Side-chain changes in a minibinder against an invasion associated locus B family protein

The starting design is an 82-residue helical minibinder that rests its second, third and fourth helices against an invasion associated locus B family protein from Sphingomonadales. All structures and effects described here are computed rather than measured.

Target sequence: MLLRPHLLICALSLGSAAPVAAQQAVPAAPRTVAGASKFIQDMLTRGTAVAKPWPGFVRSSRITSVGVKGGCLVTLTLADKSALSVKLDQVVAIRPLYSANAPQASVEIKGGAQPYEGLDIFVGDNDAVRRVGDALEFMRQSCDPSAKTGF

Starting design: SSSSSSSSEIERIRNLLIKFVRRLEGDDEDGEEELFEMLLQAYRDPAMRQAFFQAEADDPKLYQALIARYQRYRRRQRARQQ

A model of the two together, with the target as the first chain:
């Protein structure tokens, strides 16, 4: 019965659709290195994220701060006051490692973390792993001139 | 991944860690190099790194004993190369 005038607005449905129409898909804000850096700093310092270098056997320590220099040097300060650094222009790959046991979910970083072969960041949440992984990959591609050229 | 073969390998490694830690006394080198070579090779597998993260949470004392033994092993290797 609402069919004719509301056929077209049925996609708008408009008892609920005025707010929905207001949600006309605003493009996500453009990604920037500063935005990605802020996101990483916020996500990794919320109290449960752990960074572990590999190979080797080190005690887990929570990330307490994240420094980003020039968009390409990420320094993770840990609760035990040690630090791990990642040179994003030397990173070979960044990969989300999801887990049905969410505490084990991690972001794998291969390369860029001398003297280690890589670094795992355990964030305890598969969605957080995806988002942190995406932000780090964006930063990596933005800071390596060779990656930008595709060579 | 948490496939059954992956779970089986994790359990095998965990049992080896328990055996190895119980032999922390002295500088007994029997099987130590083989164990650490196997563990380091397993560490290239991200599923195994996730398993080691869980093993630390489940038994921090065992994991700390592993760390201590590994550091001693590494010091011995560096001295051998000098």
């Amino acid at each position: 019965m609402l069919l004719r005038p509301h056929l077209l607005i049925c996609a708008l449905s408009l008892g609920s659709a005025a707010p929905v129409a207001a949600q006309q898909a605003v493009p996500a804000a453009p990604r920037t290195v500063a935005g990605a850096s802020k996101f990483i700093q916020d996500m990794l310092t919320r109290g449960t994220a752990v960074a572990k270098p590999w190979p080797g056997f080190v005690r887990s320590s929570r990330i307490t701060s994240v420094g980003v220099k020039g968009g390409c040097l990420v320094t993770l300060t840990l609760a035990d006051k040690s630090a791990l650094s990642v040179k994003l222009d030397q990173v070979v790959a960044i990969r989300p490692l999801y887990s049905a046991n969410a505490p084990q979910a991690s972001v794998e970083i291969k390369g860029g973390a001398q003297p280690y072969e890589g670094l795992d960041i355990f964030v305890g949440d598969n969605d957080a792993v995806r988002r942190v992984g995406d932000a780090l990959e964006f930063m990596r591609q933005s800071c390596d001139p060779s990656a930008k050229t595709g060579f | 991944s948490s496939s059954s073969s992956s779970s089986s390998e994790i359990e095998r490694i965990r049992n080896l860690l328990i055996k190895f830690v119980r032999r922390l006394e002295g500088d007994d080198e029997d099987g130590e190099e083989e164990l650490f070579e196997m563990l380091l090779q397993a560490y290239r597998d991200p599923a195994m790194r996730q398993a080691f993260f869980q093993a630390e949470a489940d038994d921090p004392k065992l994991y700390q004993a592993l760390i201590a033994r590994y550091q001693r092993y590494r010091r011995r290797q560096r001295a051998r190369q000098q």

Binder residues Phe36, Leu39, Tyr43, Phe52, Tyr63, Leu66, Ile67 and Tyr70 surround Phe57, which lies in a target loop. On the target's strands, binder Arg44 pairs with Glu117, Arg49 with Glu108 and Asp120, and Glu56 with Lys52, while binder Phe53 lies against Val50 and Phe122. This design is the first lead, and each variant is made from the current lead.

The variant with Ile67 to Lys and Tyr70 to Trp, both in helix 4, is predicted to bind more weakly than the starting design. Ile67 lay against target Phe57, Val58 and Arg59, whereas lysine only grazes Phe57. Trp70 adds target Pro55, but the binder shifts, and its Leu39 and Tyr43 leave Phe57. Poorer nonpolar cover of the loop may be responsible, though neither mutation is isolated.

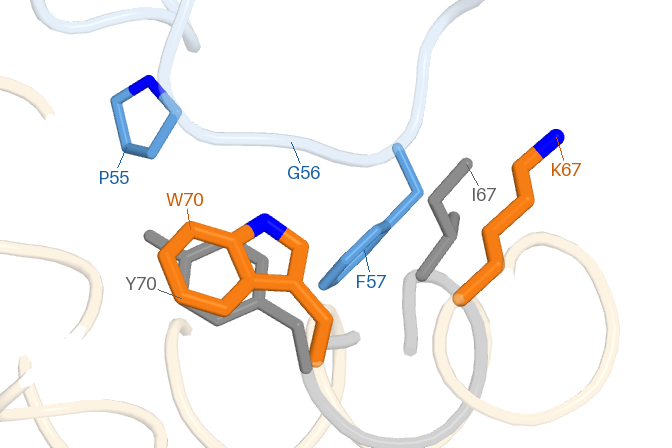
Ile67 to Lys and Tyr70 to Trp near target Pro55, Gly56 and Phe57, with the old binder laid onto the new pose (old side chains gray, new orange, target blue). Here and below, any dashes link polar atoms that lie close in one sampled model; a bond that most other predictions lack is treated as absent in the text.

The predicted affinity conferred by Tyr43 to Gln, in helix 2, exceeds that of the current lead. Glutamine keeps the hydrogen bond to the target's Gly56 backbone and the contact with Pro55, while giving up Trp54 and Phe57. Binder Leu40 now reaches Pro55 and Gly56, suggesting that the slimmer side chain lets the helix settle against the loop. This variant becomes the current lead.

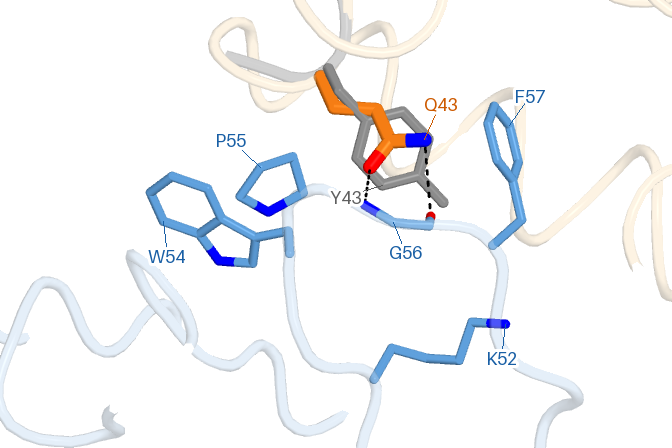
Tyr43 to Gln beside target Trp54, Pro55, Gly56 and Phe57.

In silico, Leu39 to Phe with Gln43 to Leu should leave affinity about the same. Binder position 39 touches target Phe57 either way. Leu43 loses the hydrogen bond to target Gly56 but lies along Pro55, Gly56 and Phe57, so added nonpolar contact may offset the loss. Neither mutation is kept.

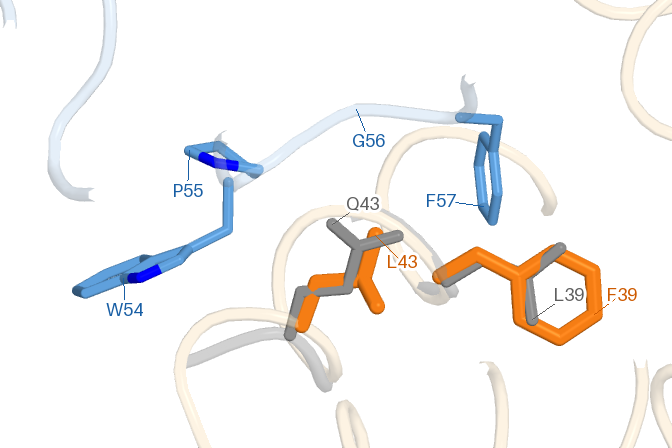
Leu39 to Phe and Gln43 to Leu beside target Trp54, Pro55, Gly56 and Phe57.

The Arg14 to Ser and Val21 to Leu substitutions are together roughly neutral for predicted affinity. Both sit in helix 1 and make no lasting contact with the target before or after, which probably explains the result. The current lead stands.

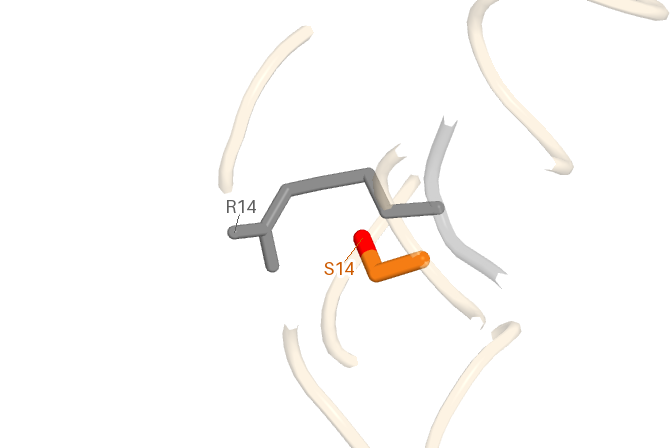
Arg14 to Ser, with no target residue near enough to draw.

Put simply, Arg49 to Thr, in helix 3, is expected to make this binder stick far less tightly. The arginine lay against target Trp54 and formed salt bridges with Glu108 and Asp120. Threonine is uncharged and probably too short to reach these strand residues. The variant cannot be placed reliably on the target and is dropped.

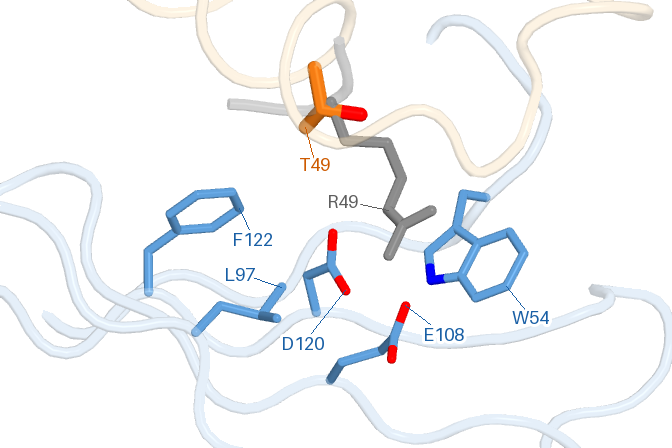
Arg49 to Thr, laid onto the earlier pose, near target Trp54, Glu108 and Asp120.

Against the current lead, the Arg49 to Ile variant is predicted to bind much more weakly, and it is also dropped. No dependable binding arrangement emerges. Isoleucine offers hydrocarbon that might suit target Trp54, but this apparently cannot replace a long, positively charged side chain that engages both acids.

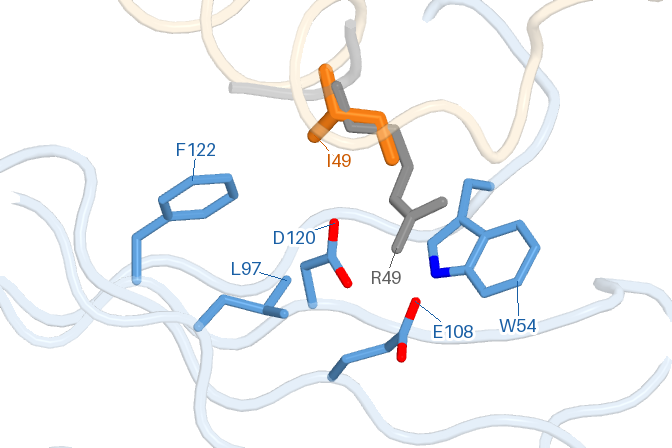
Arg49 to Ile, laid onto the earlier pose, near target Trp54, Glu108 and Asp120.

The modelled affinity conferred by Leu40 to Asp in helix 2 and Phe52 to Trp in helix 3 about equals that of the current lead. Leu40 spanned target Pro55, Gly56 and Phe57, while aspartate touches only Pro55. Trp52 keeps the contact with Phe57, which binder Gln43 and Tyr63 now also meet. Gains and losses may cancel, and the pair is not kept.

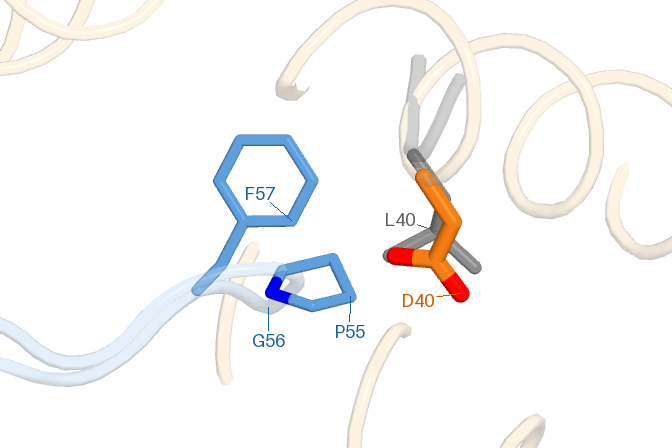
Leu40 to Asp beside target Pro55, Gly56 and Phe57.

In silico, Leu39 to Ala with Phe52 to Trp should raise affinity for the target. Both positions still touch target Phe57. Binder Tyr63 gains contact with that ring and a hydrogen bond to the Val58 backbone, and binder Phe53 reaches target Lys52. Shrinking one wall of the pocket while enlarging another may seat the loop better, though neither mutation can be credited alone. Both are carried forward in the new lead.

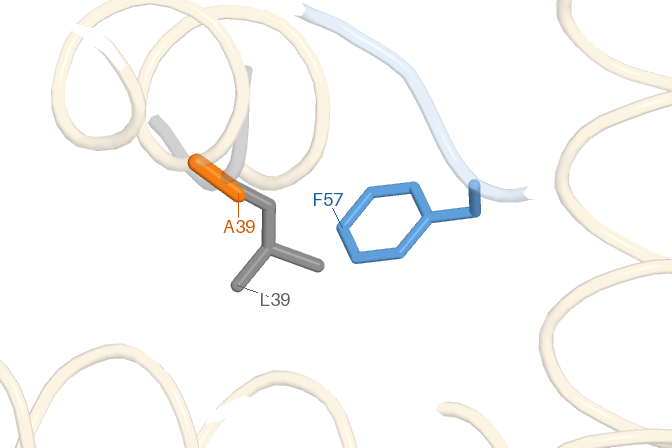
Leu39 to Ala beside target Phe57.

The Phe36 to Ala substitution, in helix 2, reduces predicted affinity and is not kept. The binder's ring met target Phe57, whereas alanine makes no persistent contact, probably leaving one side of the pocket open. A new hydrogen bond from binder Tyr63 to target Lys52 does not appear to compensate.

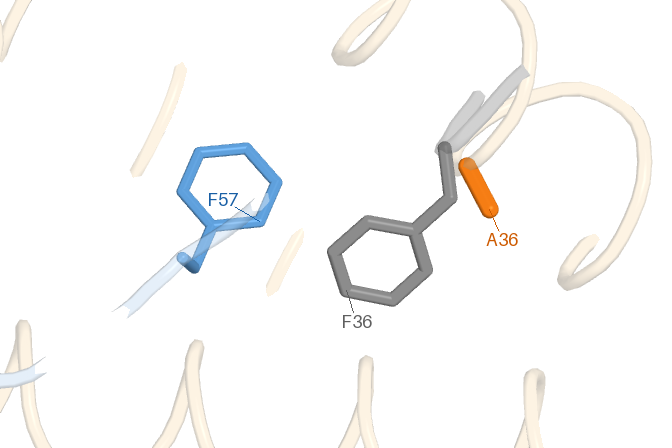
Phe36 to Ala beside target Phe57.

Put simply, Phe53 to Arg, in helix 3, should leave the binder sticking much as before in the model. Arginine gives up target Val50 and Lys52, keeps Phe122 and adds Gln104. Its long side chain and flat tip may stand in for the ring. The current lead retains phenylalanine.

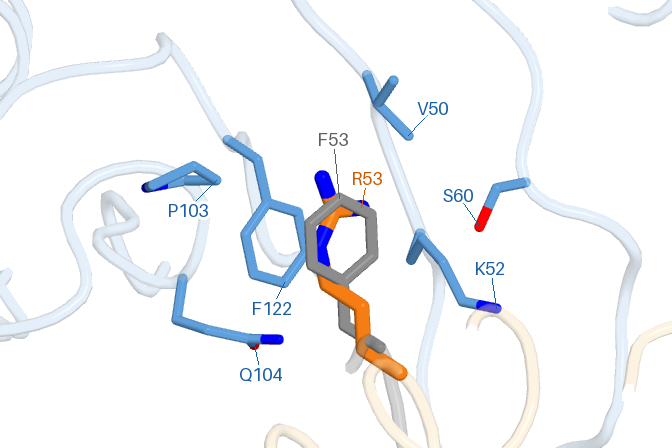
Phe53 to Arg among target Val50, Lys52, Gln104 and Phe122.

The variant with Gln50 to Ala in helix 3 and Gln64 to Asp in helix 4 is predicted to bind about as well as the current lead. Ala50 touches target Gln104 but loses the hydrogen bond to its backbone, while Asp64 turns a hydrogen bond with target Arg59 into a salt bridge. These effects may be small or may cancel, and neither mutation is adopted.

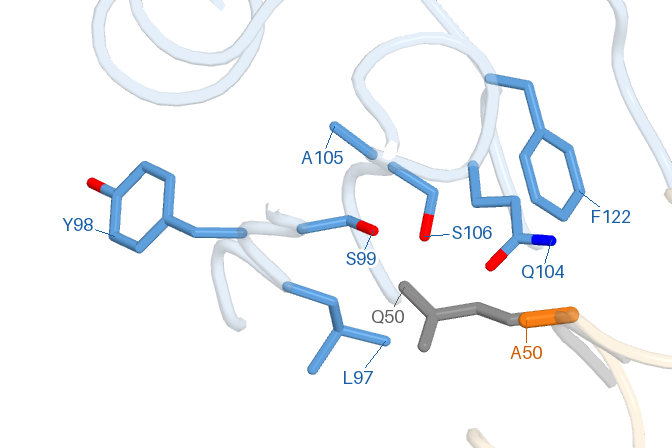
Gln50 to Ala near target Leu97, Tyr98 and Gln104.

The computed affinity conferred by Phe36 to Ala with Glu56 to Ser trails far behind that of the current lead. Glu56, in helix 3, formed a salt bridge with target Lys52 and hydrogen bonds to the backbone and side chain of Ser60. The variant has no trustworthy placement and is discarded. Since Ala36 alone costs less, the short, neutral serine probably adds to the damage.

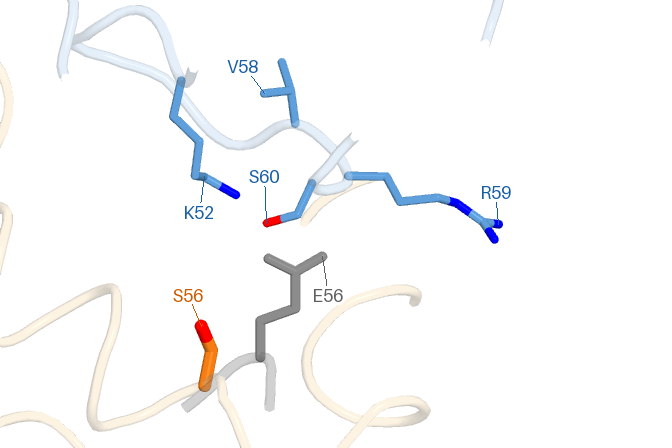
Glu56 to Ser, laid onto the earlier pose, near target Lys52, Arg59 and Ser60.

In silico, Arg49 to Gly should sharply lower affinity. Glycine has no side chain to offer target Trp54, Glu108 or Asp120, and the binder's position becomes uncertain. It may also loosen the helix, but the similar results with threonine and isoleucine point to the missing arginine, which the current lead keeps.

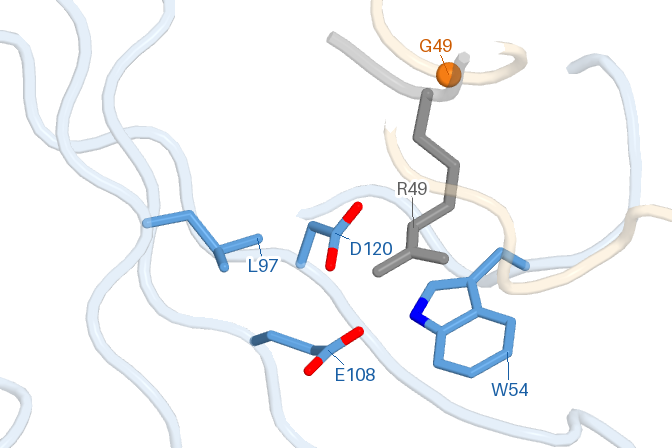
Arg49 to Gly, laid onto the earlier pose, near target Trp54, Glu108 and Asp120.

The Glu56 to Ser and Gln64 to Asp substitutions together greatly reduce predicted affinity and are discarded. The original side chains held target Lys52, Ser60 and Arg59, and no reliable complex is modelled without them. Asp64 is tolerated alongside Ala50, whereas both variants containing Ser56 fare very poorly, making the loss of glutamate the likelier cause.

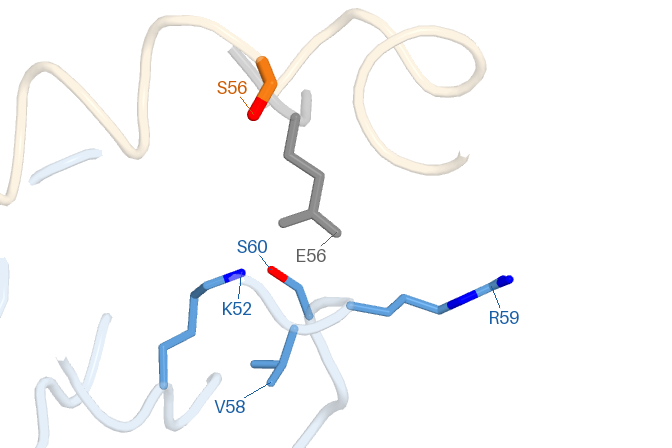
Glu56 to Ser, laid onto the earlier pose, beside target Lys52, Val58, Arg59 and Ser60.

Put simply, Gln41 to Glu with Gln50 to Ala is expected to leave the binder sticking about as before. Position 41, in helix 2, has no stable target partner in either form. Ala50 again exchanges a backbone hydrogen bond for simple contact with target Gln104, and binder Gln54 loses its hydrogen bond to target Asn101. Both bonds seem dispensable, and the current lead is unchanged.

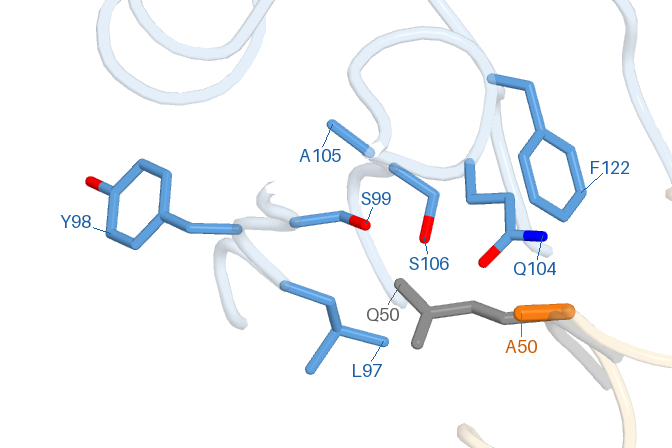
Gln50 to Ala near target Leu97, Gln104 and Ser106.

Compared with the current lead, the variant with Gln50 to Arg and Leu66 to Val is predicted to bind about the same. Arg50 forms hydrogen bonds to the target backbone at Leu97 and Tyr98 as well as Gln104, although binder Gln54 lets go of target Asn101. Val66, in helix 4, still touches target Phe57. The extra bonds bring no net gain, and the pair is not kept.

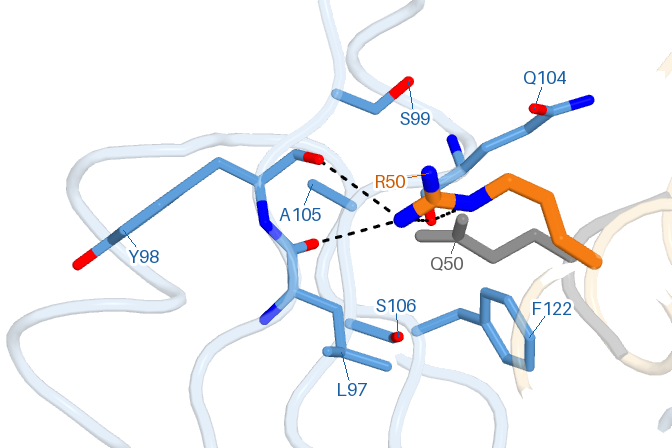
Gln50 to Arg near target Leu97, Tyr98 and Gln104.

The predicted affinity conferred by Leu66 to Val alone trails that of the current lead, so leucine stays. Contact with target Phe57 persists and binder Tyr63 gains a hydrogen bond to target Lys52, so the contacts do not explain the decline. The shorter, beta-branched valine may fill the pocket or support the helix less well, a cost that Arg50 may offset in the preceding variant.

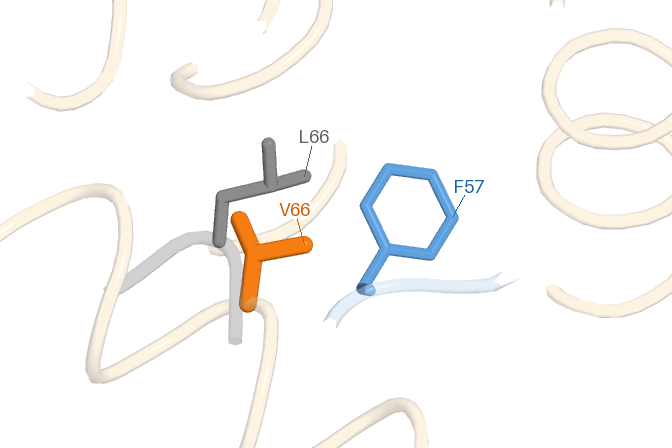
Leu66 to Val beside target Phe57.

In silico, Leu40 to Phe with Phe53 to Trp should greatly lower affinity. Phe40 keeps leucine's loop contacts, while Trp53 leaves target Val50 and forms a hydrogen bond to Asp120. Binder Glu56 loses its close fit and backbone hydrogen bond with target Ser60, and binder Gln54 its bond to target Asn101. The added bulk may disturb helix 3, but either mutation could be responsible, and neither is kept.

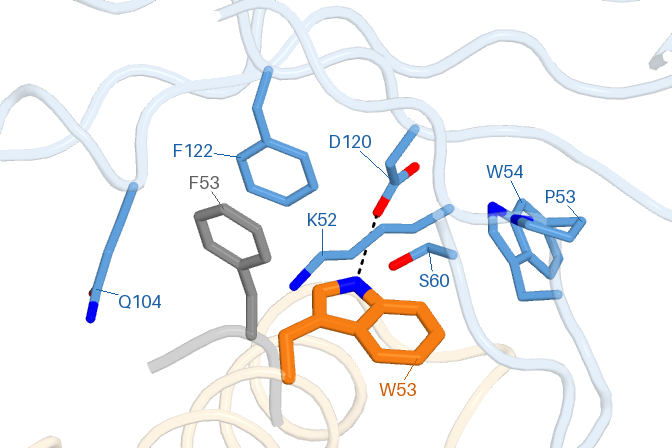
Phe53 to Trp among target Lys52, Ser60, Asp120 and Phe122.

The best design overall carries Leu39 to Ala, Tyr43 to Gln and Phe52 to Trp. It is predicted to bind more tightly than the start, with a confidently modelled interface.

Final design: SSSSSSSSEIERIRNLLIKFVRRLEGDDEDGEEELFEMALQAQRDPAMRQAWFQAEADDPKLYQALIARYQRYRRRQRARQQ

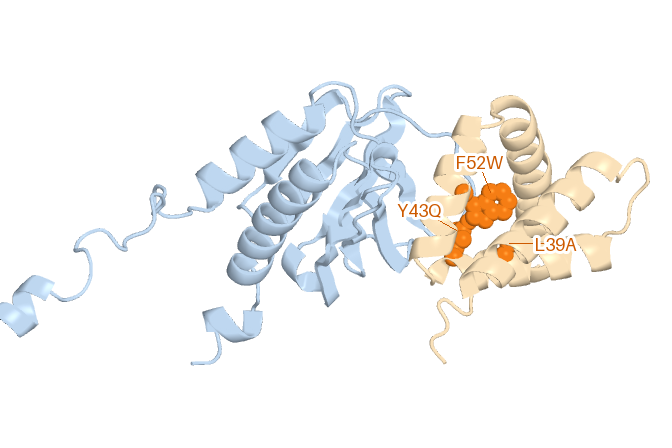
The final complex, with the target pale blue, the binder pale orange and the side chains that differ from the start as orange spheres.

The predictions favor a fitted nonpolar pocket around target Phe57, with binder Phe36, Leu66 and the pairing of small Ala39 with large Trp52, completed by Leu40, Tyr63, Ile67 and Tyr70. At binder position 43, glutamine suits the target loop better than tyrosine. Beside this pocket, they favor two long, charged binder side chains: Arg49 for target Trp54, Glu108 and Asp120, and, judging from paired mutations, Glu56 for target Lys52 and Ser60.

Binder positions 14, 21, 41, 50 and 64 appear tolerant in the combinations tried, and position 53 accepts arginine as well as phenylalanine. The predictions disfavor short, neutral replacements for Arg49 or Glu56, trimming Phe36 or Leu66, combining Lys67 with Trp70, and enlarging positions 40 and 53 together.